Biochemist: Which surface of the target, a cytoplasmic protein from Actinomycetes, does this 86-residue minibinder cover?

The target sequence is MSAAGDRLQDTARRAALALPDVSHGYPFTPGLDVYKVAGKVFLIVTEDPDEQIITVKCEPEHARAQERGHASITPGRYLDKRHWISLGPGPGITERLVTDAVEDSYDLVAGQLPRRDRPSVR

The starting binder is SKRAKLVKKLRKKADKAMKKFRALYAKADKESKKIKKLVDLIIRNKFAFLELMNNADKDENVKKAQKALKKVQKNLKKLEAAVKAQ

The two are predicted to dock like this:
Amino acid sequence: MSAAGDRLQDTARRAALALPDVSHGYPFTPGLDVYKVAGKVFLIVTEDPDEQIITVKCEPEHARAQERGHASITPGRYLDKRHWISLGPGPGITERLVTDAVEDSYDLVAGQLPRRDRPSVR
Amino acid sequence: SKRAKLVKKLRKKADKAMKKFRALYAKADKESKKIKKLVDLIIRNKFAFLELMNNADKDENVKKAQKALKKVQKNLKKLEAAVKAQ
Repeated sequence: MSAAGDRLQDTARRAALALPDVSHGYPFTPGLDVYKVAGKVFLIVTEDPDEQIITVKCEPEHARAQERGHASITPGRYLDKRHWISLGPGPGITERLVTDAVEDSYDLVAGQLPRRDRPSVR
Repeated sequence: SKRAKLVKKLRKKADKAMKKFRALYAKADKESKKIKKLVDLIIRNKFAFLELMNNADKDENVKKAQKALKKVQKNLKKLEAAVKAQ
């Protein structure tokens, strides 16, 4: 557990909760806080003190670029590694990068909903 | 419709499987390498199931979701055995 890991995860939670129609909970274990829009996952906060990460959906080409550009961004845990990345604390992992990653994931997931089921504009 | 009934049945089976998973996890030795591996596999296959069910308007995805759920159920049996043996 580290202060940087705490800041990363707090940033991700705040970004997610600022978005419309978000729910979250612990559907598997007490250590996996899963954020959903219309029942679809867009953010996982892994509360393991030895592996403080978040996992978000990401366009495959952008995901590869993020993995190349940041040592602490890796292919997503638990999910399709082409479309999901995990972010840990590290050089260049700023609050803006984390917030953008959460919002982009939300937009990707919300865009997959039928139009009438999509949240109101943010 | 026939697909809609199958989708509802699969969701119900998945909910039952996850209830059993949480009960087993509460009793499990969280430091066991074998249990950690089984837990990760169950979680991975359940997420695969959810993603496929989000696209259940196609029969192929429903068939793949059913296979993912069977993997969840298979690994749940292994987890149960591991918990009893600890």

Structural biologist: Two binder helices lie across a largely hydrophobic patch of loops and strands. The first meets the target loop from P27 to P30. The second also touches target F28 and reaches target L32, V41, I44, Y78 and L79, plus the positively charged K40 and R77. All structures and outcomes here are computed rather than measured, so real binding may differ.

Biochemist: Hypothetically, would the binder substitutions F47L+N55H make binding worse or better?

Structural biologist: Better, by prediction. On the second helix, binder L47 gives up target V41 but keeps F28, I44, Y78 and L79, so leucine may fit this hydrophobic site more comfortably. Binder loop position 55 has no lasting contact either way, though it could contribute. Both substitutions enter the running best.

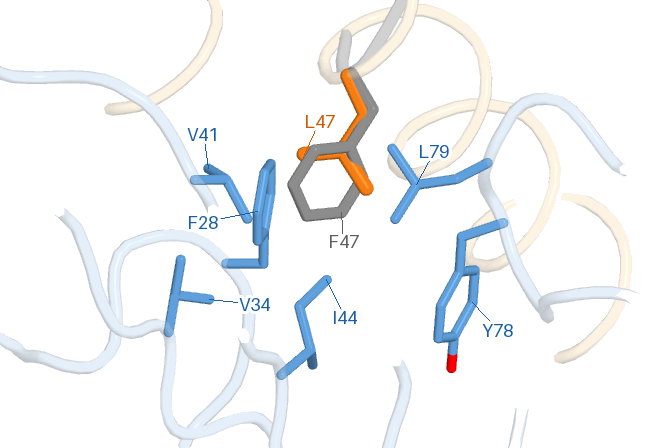
F47L beside target F28, I44, Y78 and L79, with the old side chain gray, the new one orange and target residues blue. The close-ups each come from a single predicted structure, whose polar contacts are dashed; the discussion ignores those that don't recur across predictions.

Biochemist: Does F21D+I43V represent an improvement on that?

Structural biologist: No, a large predicted regression. In the running best, binder F21 rests on target F28 and T29, and binder I43 on target F28, L32 and Y78. The variant cannot be placed reliably. Trading a ring for a charge while shortening the isoleucine plausibly strips hydrophobic cover from target F28.

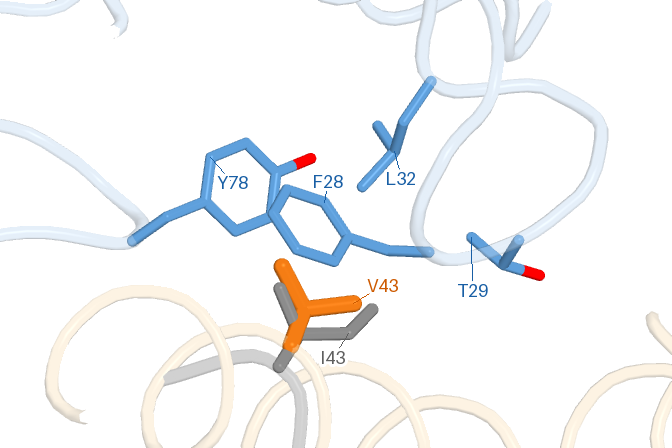
I43V with target F28, L32 and Y78.

Biochemist: Would you expect K46F+E51Y to help the binder engage?

Structural biologist: No, it is expected to hinder engagement. Binder position 46 contacts target F28 with either side chain. Binder Y51 reaches target L79 but gives up the glutamate's salt bridge to target K57. Binder D40 also leaves target Y78, while binder R44 gains a hydrogen bond to the backbone of target R77, bringing like charges close. The electrostatic costs may outweigh the gains.

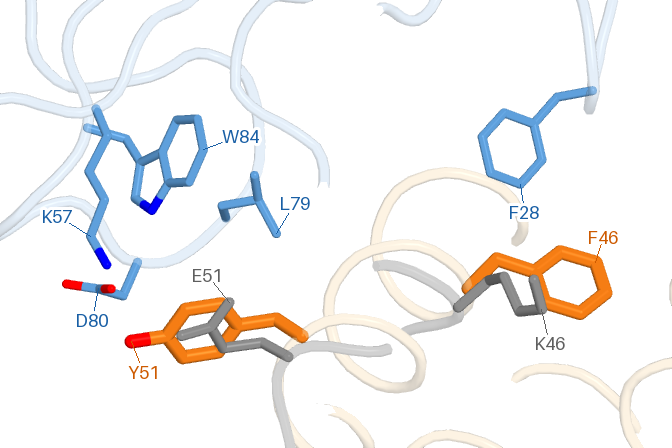
K46F+E51Y with target F28, K57 and L79.

Biochemist: Would M18V+R22F be considered affinity-maturing?

Structural biologist: No, predicted affinity erodes sharply, and no trustworthy arrangement emerges. On the first helix, binder M18 ordinarily contacts target F28, and binder R22 hydrogen-bonds to the backbone of target P27. Valine has less reach and a phenylalanine side chain cannot donate a hydrogen bond, so either could be responsible.

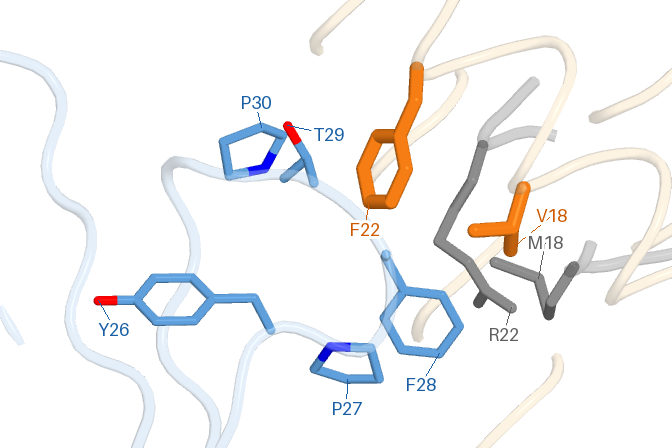
M18V+R22F with target P27, F28 and T29.

Biochemist: Is the M18I+L47V variant a stronger binder?

Structural biologist: No, it is modelled as far weaker, with its placement uncertain. Binder M18 and L47 meet target F28 from different helices. Both replacements branch near the backbone, which suits helices less and may leave that ring poorly covered.

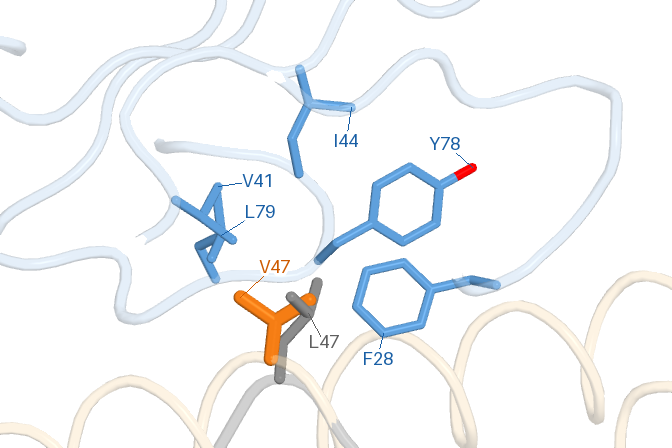
L47V with target F28, I44, Y78 and L79.

Biochemist: Would R44K+L47Y make binding worse or better?

Structural biologist: Much worse, the prediction suggests, with no dependable complex to inspect. Binder R44 and L47 both lean on target Y78 in the running best. Lysine lacks arginine's flat end group, and tyrosine may force bulk and a hydroxyl into a hydrophobic site.

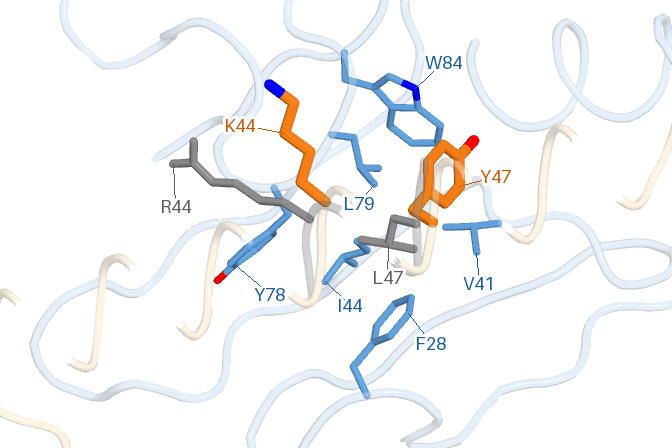
R44K+L47Y with target F28, Y78 and L79.

Biochemist: Does I43L+E51H improve binding?

Structural biologist: No, it is a large computed regression, and the docking is unresolved. Leucine changes the shape that binder I43 presents to target F28, L32 and Y78, while histidine removes the negative charge paired with target K57. Their effects cannot be separated.

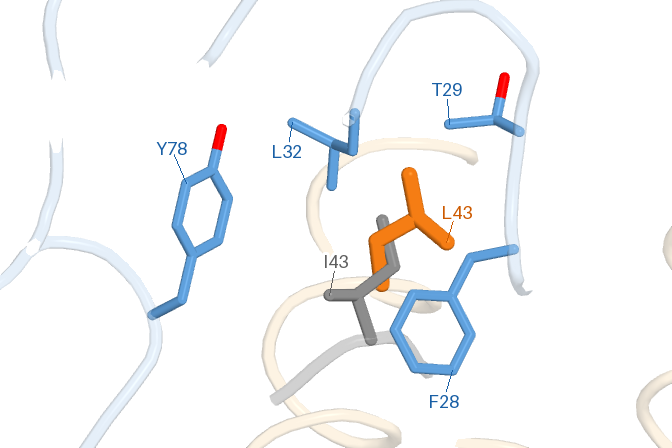
I43L with target F28, L32 and Y78.

Biochemist: Would you expect L47F+N54W to help engagement?

Structural biologist: No, it is predicted to hinder it. Binder F47 regains target V41, and binder W54 adds target A38 and L113 to the asparagine's contact with target K40. However, binder E51 loses its bridge to target K57. Touching more surface need not mean a better fit.

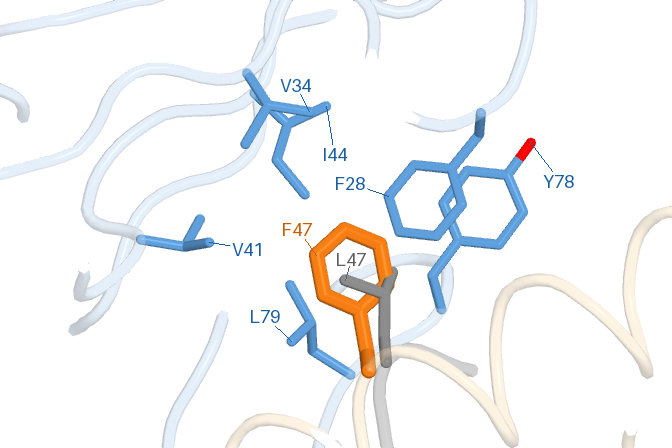
L47F with target F28, V41, I44 and Y78.

Biochemist: Would Y25M+D40P mature affinity?

Structural biologist: No, computed affinity falls steeply, and the binder finds no convincing position. The substitutions remove binder Y25's ring from target T29 and P30, and binder D40's salt bridge to target R77. Proline may also distort the second helix.

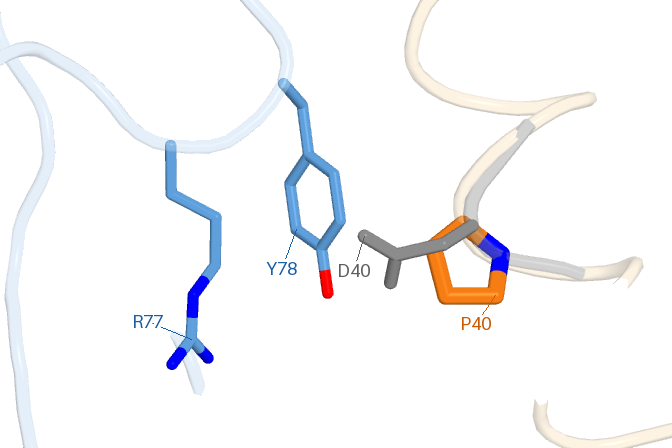
D40P with target R77 and Y78.

Biochemist: Is E31D+L47F a stronger binder?

Structural biologist: No, it is predicted to be weaker. Binder loop position 31 makes no regular contact before or after. Binder F47 adds target V34 and V41, but binder D40 loses target Y78 and binder E51 loses target K57. That bridge vanishes in both variants restoring phenylalanine, suggesting that the larger ring shifts the helix.

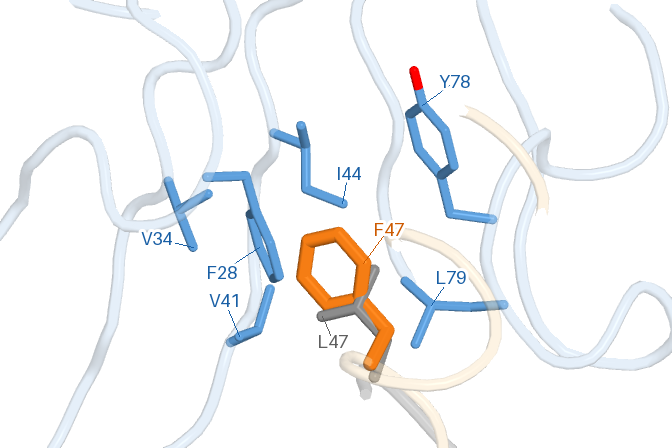
L47F with target V34, V41, Y78 and L79.

Biochemist: Hypothetically, would D40S+N54I bind worse or better?

Structural biologist: Far worse in the prediction, with no settled binding mode. Serine cannot reproduce binder D40's charge pairing with target R77, and isoleucine replaces the polar binder N54 beside target K40. Either could unsettle the second helix's hold.

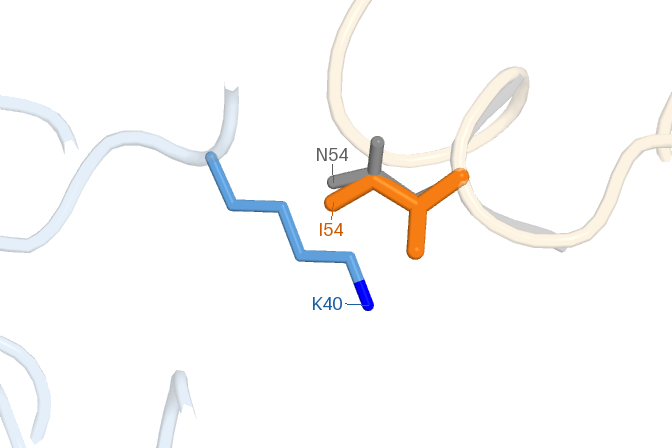
N54I near target K40, with the variant overlaid on the earlier design's pose.

Biochemist: Does L47E+E51D represent an improvement?

Structural biologist: No, a severe regression is predicted, and the new contacts are uncertain. Glutamate would put a charge where binder L47 sits among hydrophobic target residues, which is probably costly. The shorter binder D51 may also struggle to reach target K57.

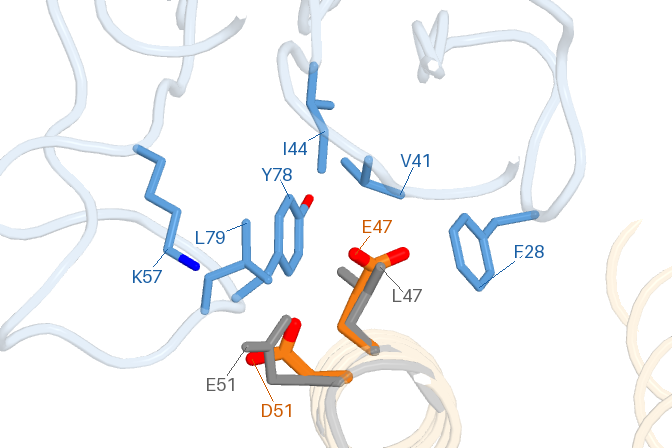
L47E+E51D superimposed on the earlier design's pose, with target F28, I44, K57 and L79.

Biochemist: Should V39I+N54D help the binder engage?

Structural biologist: No, it is expected to hinder engagement greatly. Binder position 39 loses a glancing contact with target T29, and binder D54 only grazes target G39 and K40, despite a charge that might attract lysine. Binder F21 also loses target F28, and binder E51 its salt bridge. The interface seems to shift, though the contacts do not show why.

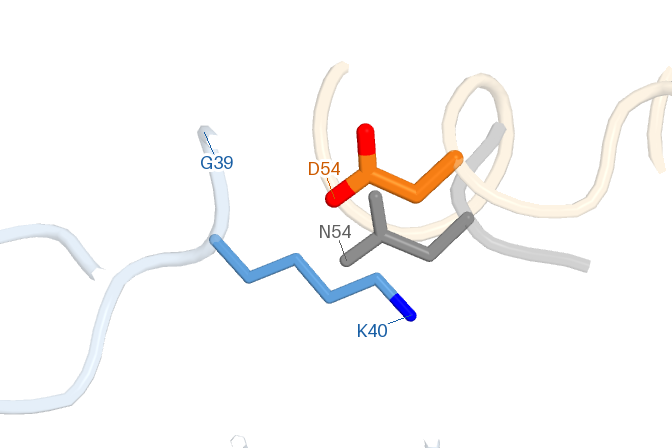
N54D with target G39 and K40.

Biochemist: Would F21N+L50D count as affinity-maturing?

Structural biologist: Yes, it raises predicted affinity. Binder N21 exchanges the ring's packing against target F28 and T29 for a hydrogen bond to the backbone of F28, and binder R22 now also lies against target P27. A small amide may suit the loop's exposed backbone. Binder position 50 has no persistent contact either way, but an indirect effect is possible. Both substitutions join the running best.

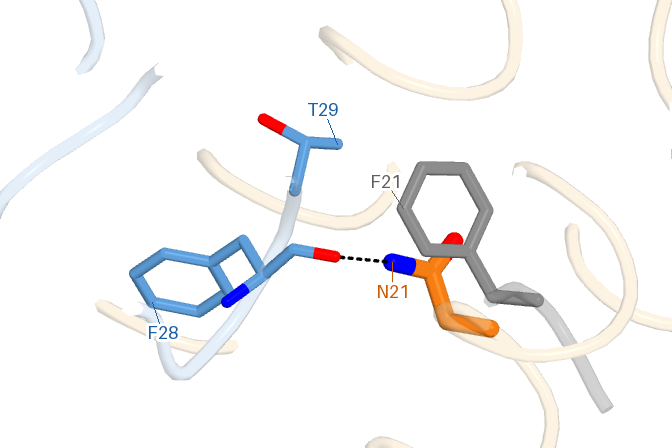
F21N with target F28 and T29.

Biochemist: Is N21M+D29N a stronger binder than that?

Structural biologist: No, it is predicted to bind about as well. Binder M21 replaces the hydrogen bond with packing against target F28, binder R22 loses its packing against target P27, and binder loop position 29 stays without steady contact. The hydrogen bond therefore seems replaceable. The running best keeps N21 and D29.

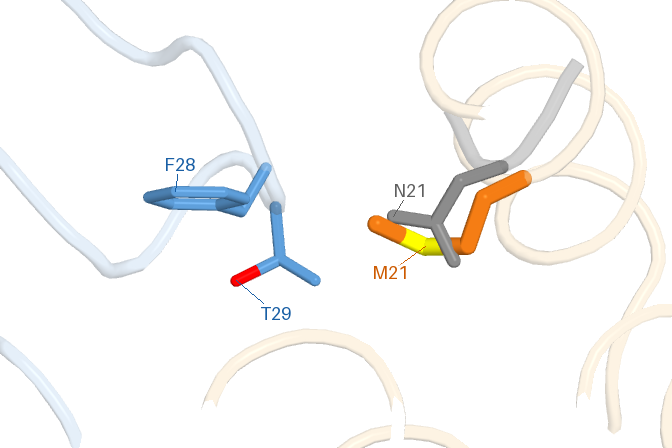
N21M with target F28 and T29.

Biochemist: Would R22L+N54Q make binding worse or better?

Structural biologist: Much worse, as modelled. Binder L22 touches target F28 and T29 but loses arginine's hydrogen bond and packing with target P27. Binder Q54 still meets target K40. That points toward the lost arginine, without isolating it.

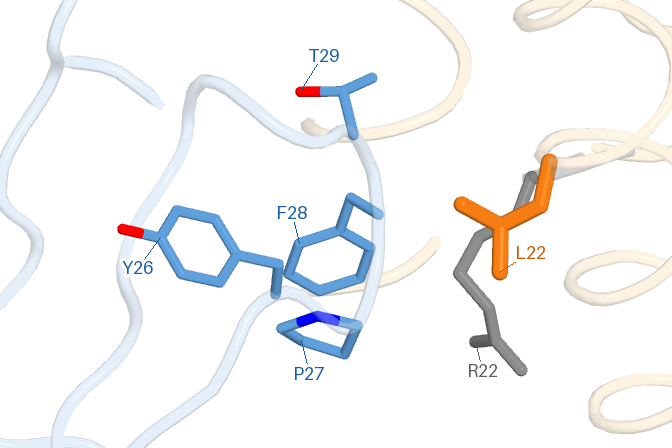
R22L with target P27, F28 and T29.

Biochemist: Does the R22P+L47W variant improve binding?

Structural biologist: No, it is a major predicted regression, lacking a credible docked structure. Proline removes binder R22's hold on target P27 and may kink the first helix. Tryptophan is probably too large for the site binder L47 fills.

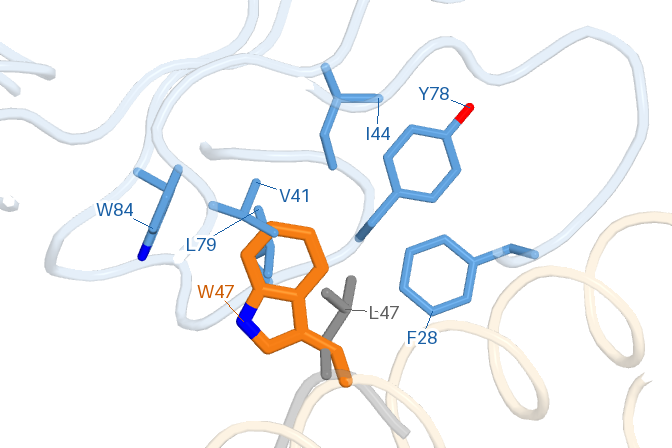
L47W with target F28, I44, Y78 and L79.

Biochemist: Would you expect N21I+Y25Q to help engagement?

Structural biologist: No, predicted engagement suffers badly. Binder I21 touches target T29 instead of bonding to target F28, and binder Q25 keeps target T29 but loses P30, whose ring is a natural partner for tyrosine. Binder N54 also leaves target K40. A new salt bridge from binder K36 to target D48 apparently cannot compensate.

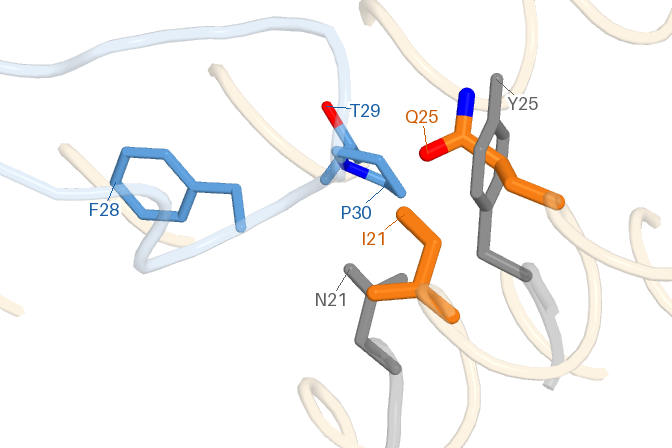
N21I+Y25Q with target F28, T29 and P30.

Biochemist: Would M18L+L47P be an affinity-maturing change?

Structural biologist: No, expected affinity erodes heavily, and the binder's position is unclear. Proline probably disrupts the second helix while removing binder L47's hydrophobic contacts. Binder L18 may also fit target F28 differently from flexible methionine.

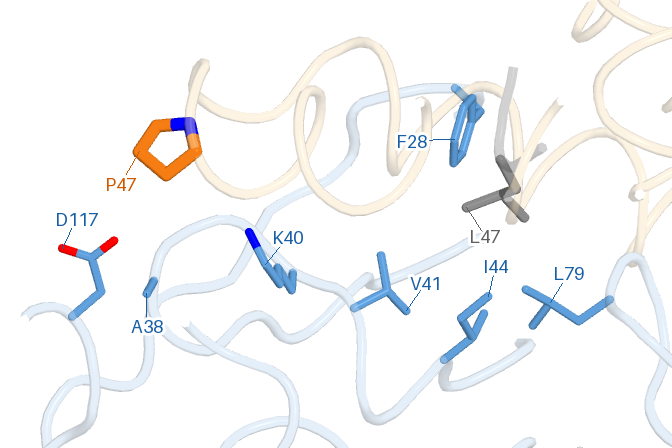
L47P mapped onto the earlier design's pose, with target F28, V41, I44 and L79.

Biochemist: Which design is best overall?

Structural biologist: The one carrying F21N+F47L+L50D+N55H. It is predicted to bind far better than the start, with a confidently modelled interface.

Its sequence is SKRAKLVKKLRKKADKAMKKNRALYAKADKESKKIKKLVDLIIRNKLAFDELMNHADKDENVKKAQKALKKVQKNLKKLEAAVKAQ

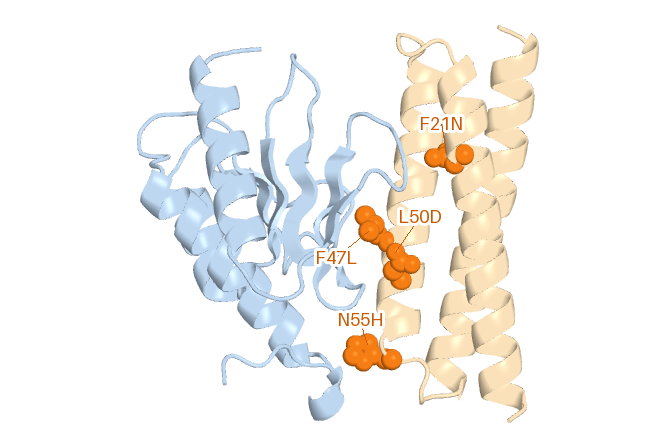
The final complex, with the target pale blue, the binder pale orange and side chains that differ from the start as orange spheres.

Biochemist: What does this target want from a binder?

Structural biologist: The predictions favor hydrophobic cover around target F28 and Y78, supplied by binder M18, I43 and L47 and flanked by binder R44 and K46. Leucine looks best among the residues tried at binder position 47. Along the target's P27 to P30 loop, they favor arginine at binder position 22 for a backbone hydrogen bond, tyrosine at 25 for packing, and asparagine or methionine at 21. Among the polar contacts, they favor binder D40 opposite target R77 and a neutral binder N54 beside target K40.

Because substitutions come in pairs, each preference is an inference. Taken together, the predictions argue against prolines in the helices, against aromatic, charged or shorter side chains at binder position 47, and against trading polar contacts for extra bulk.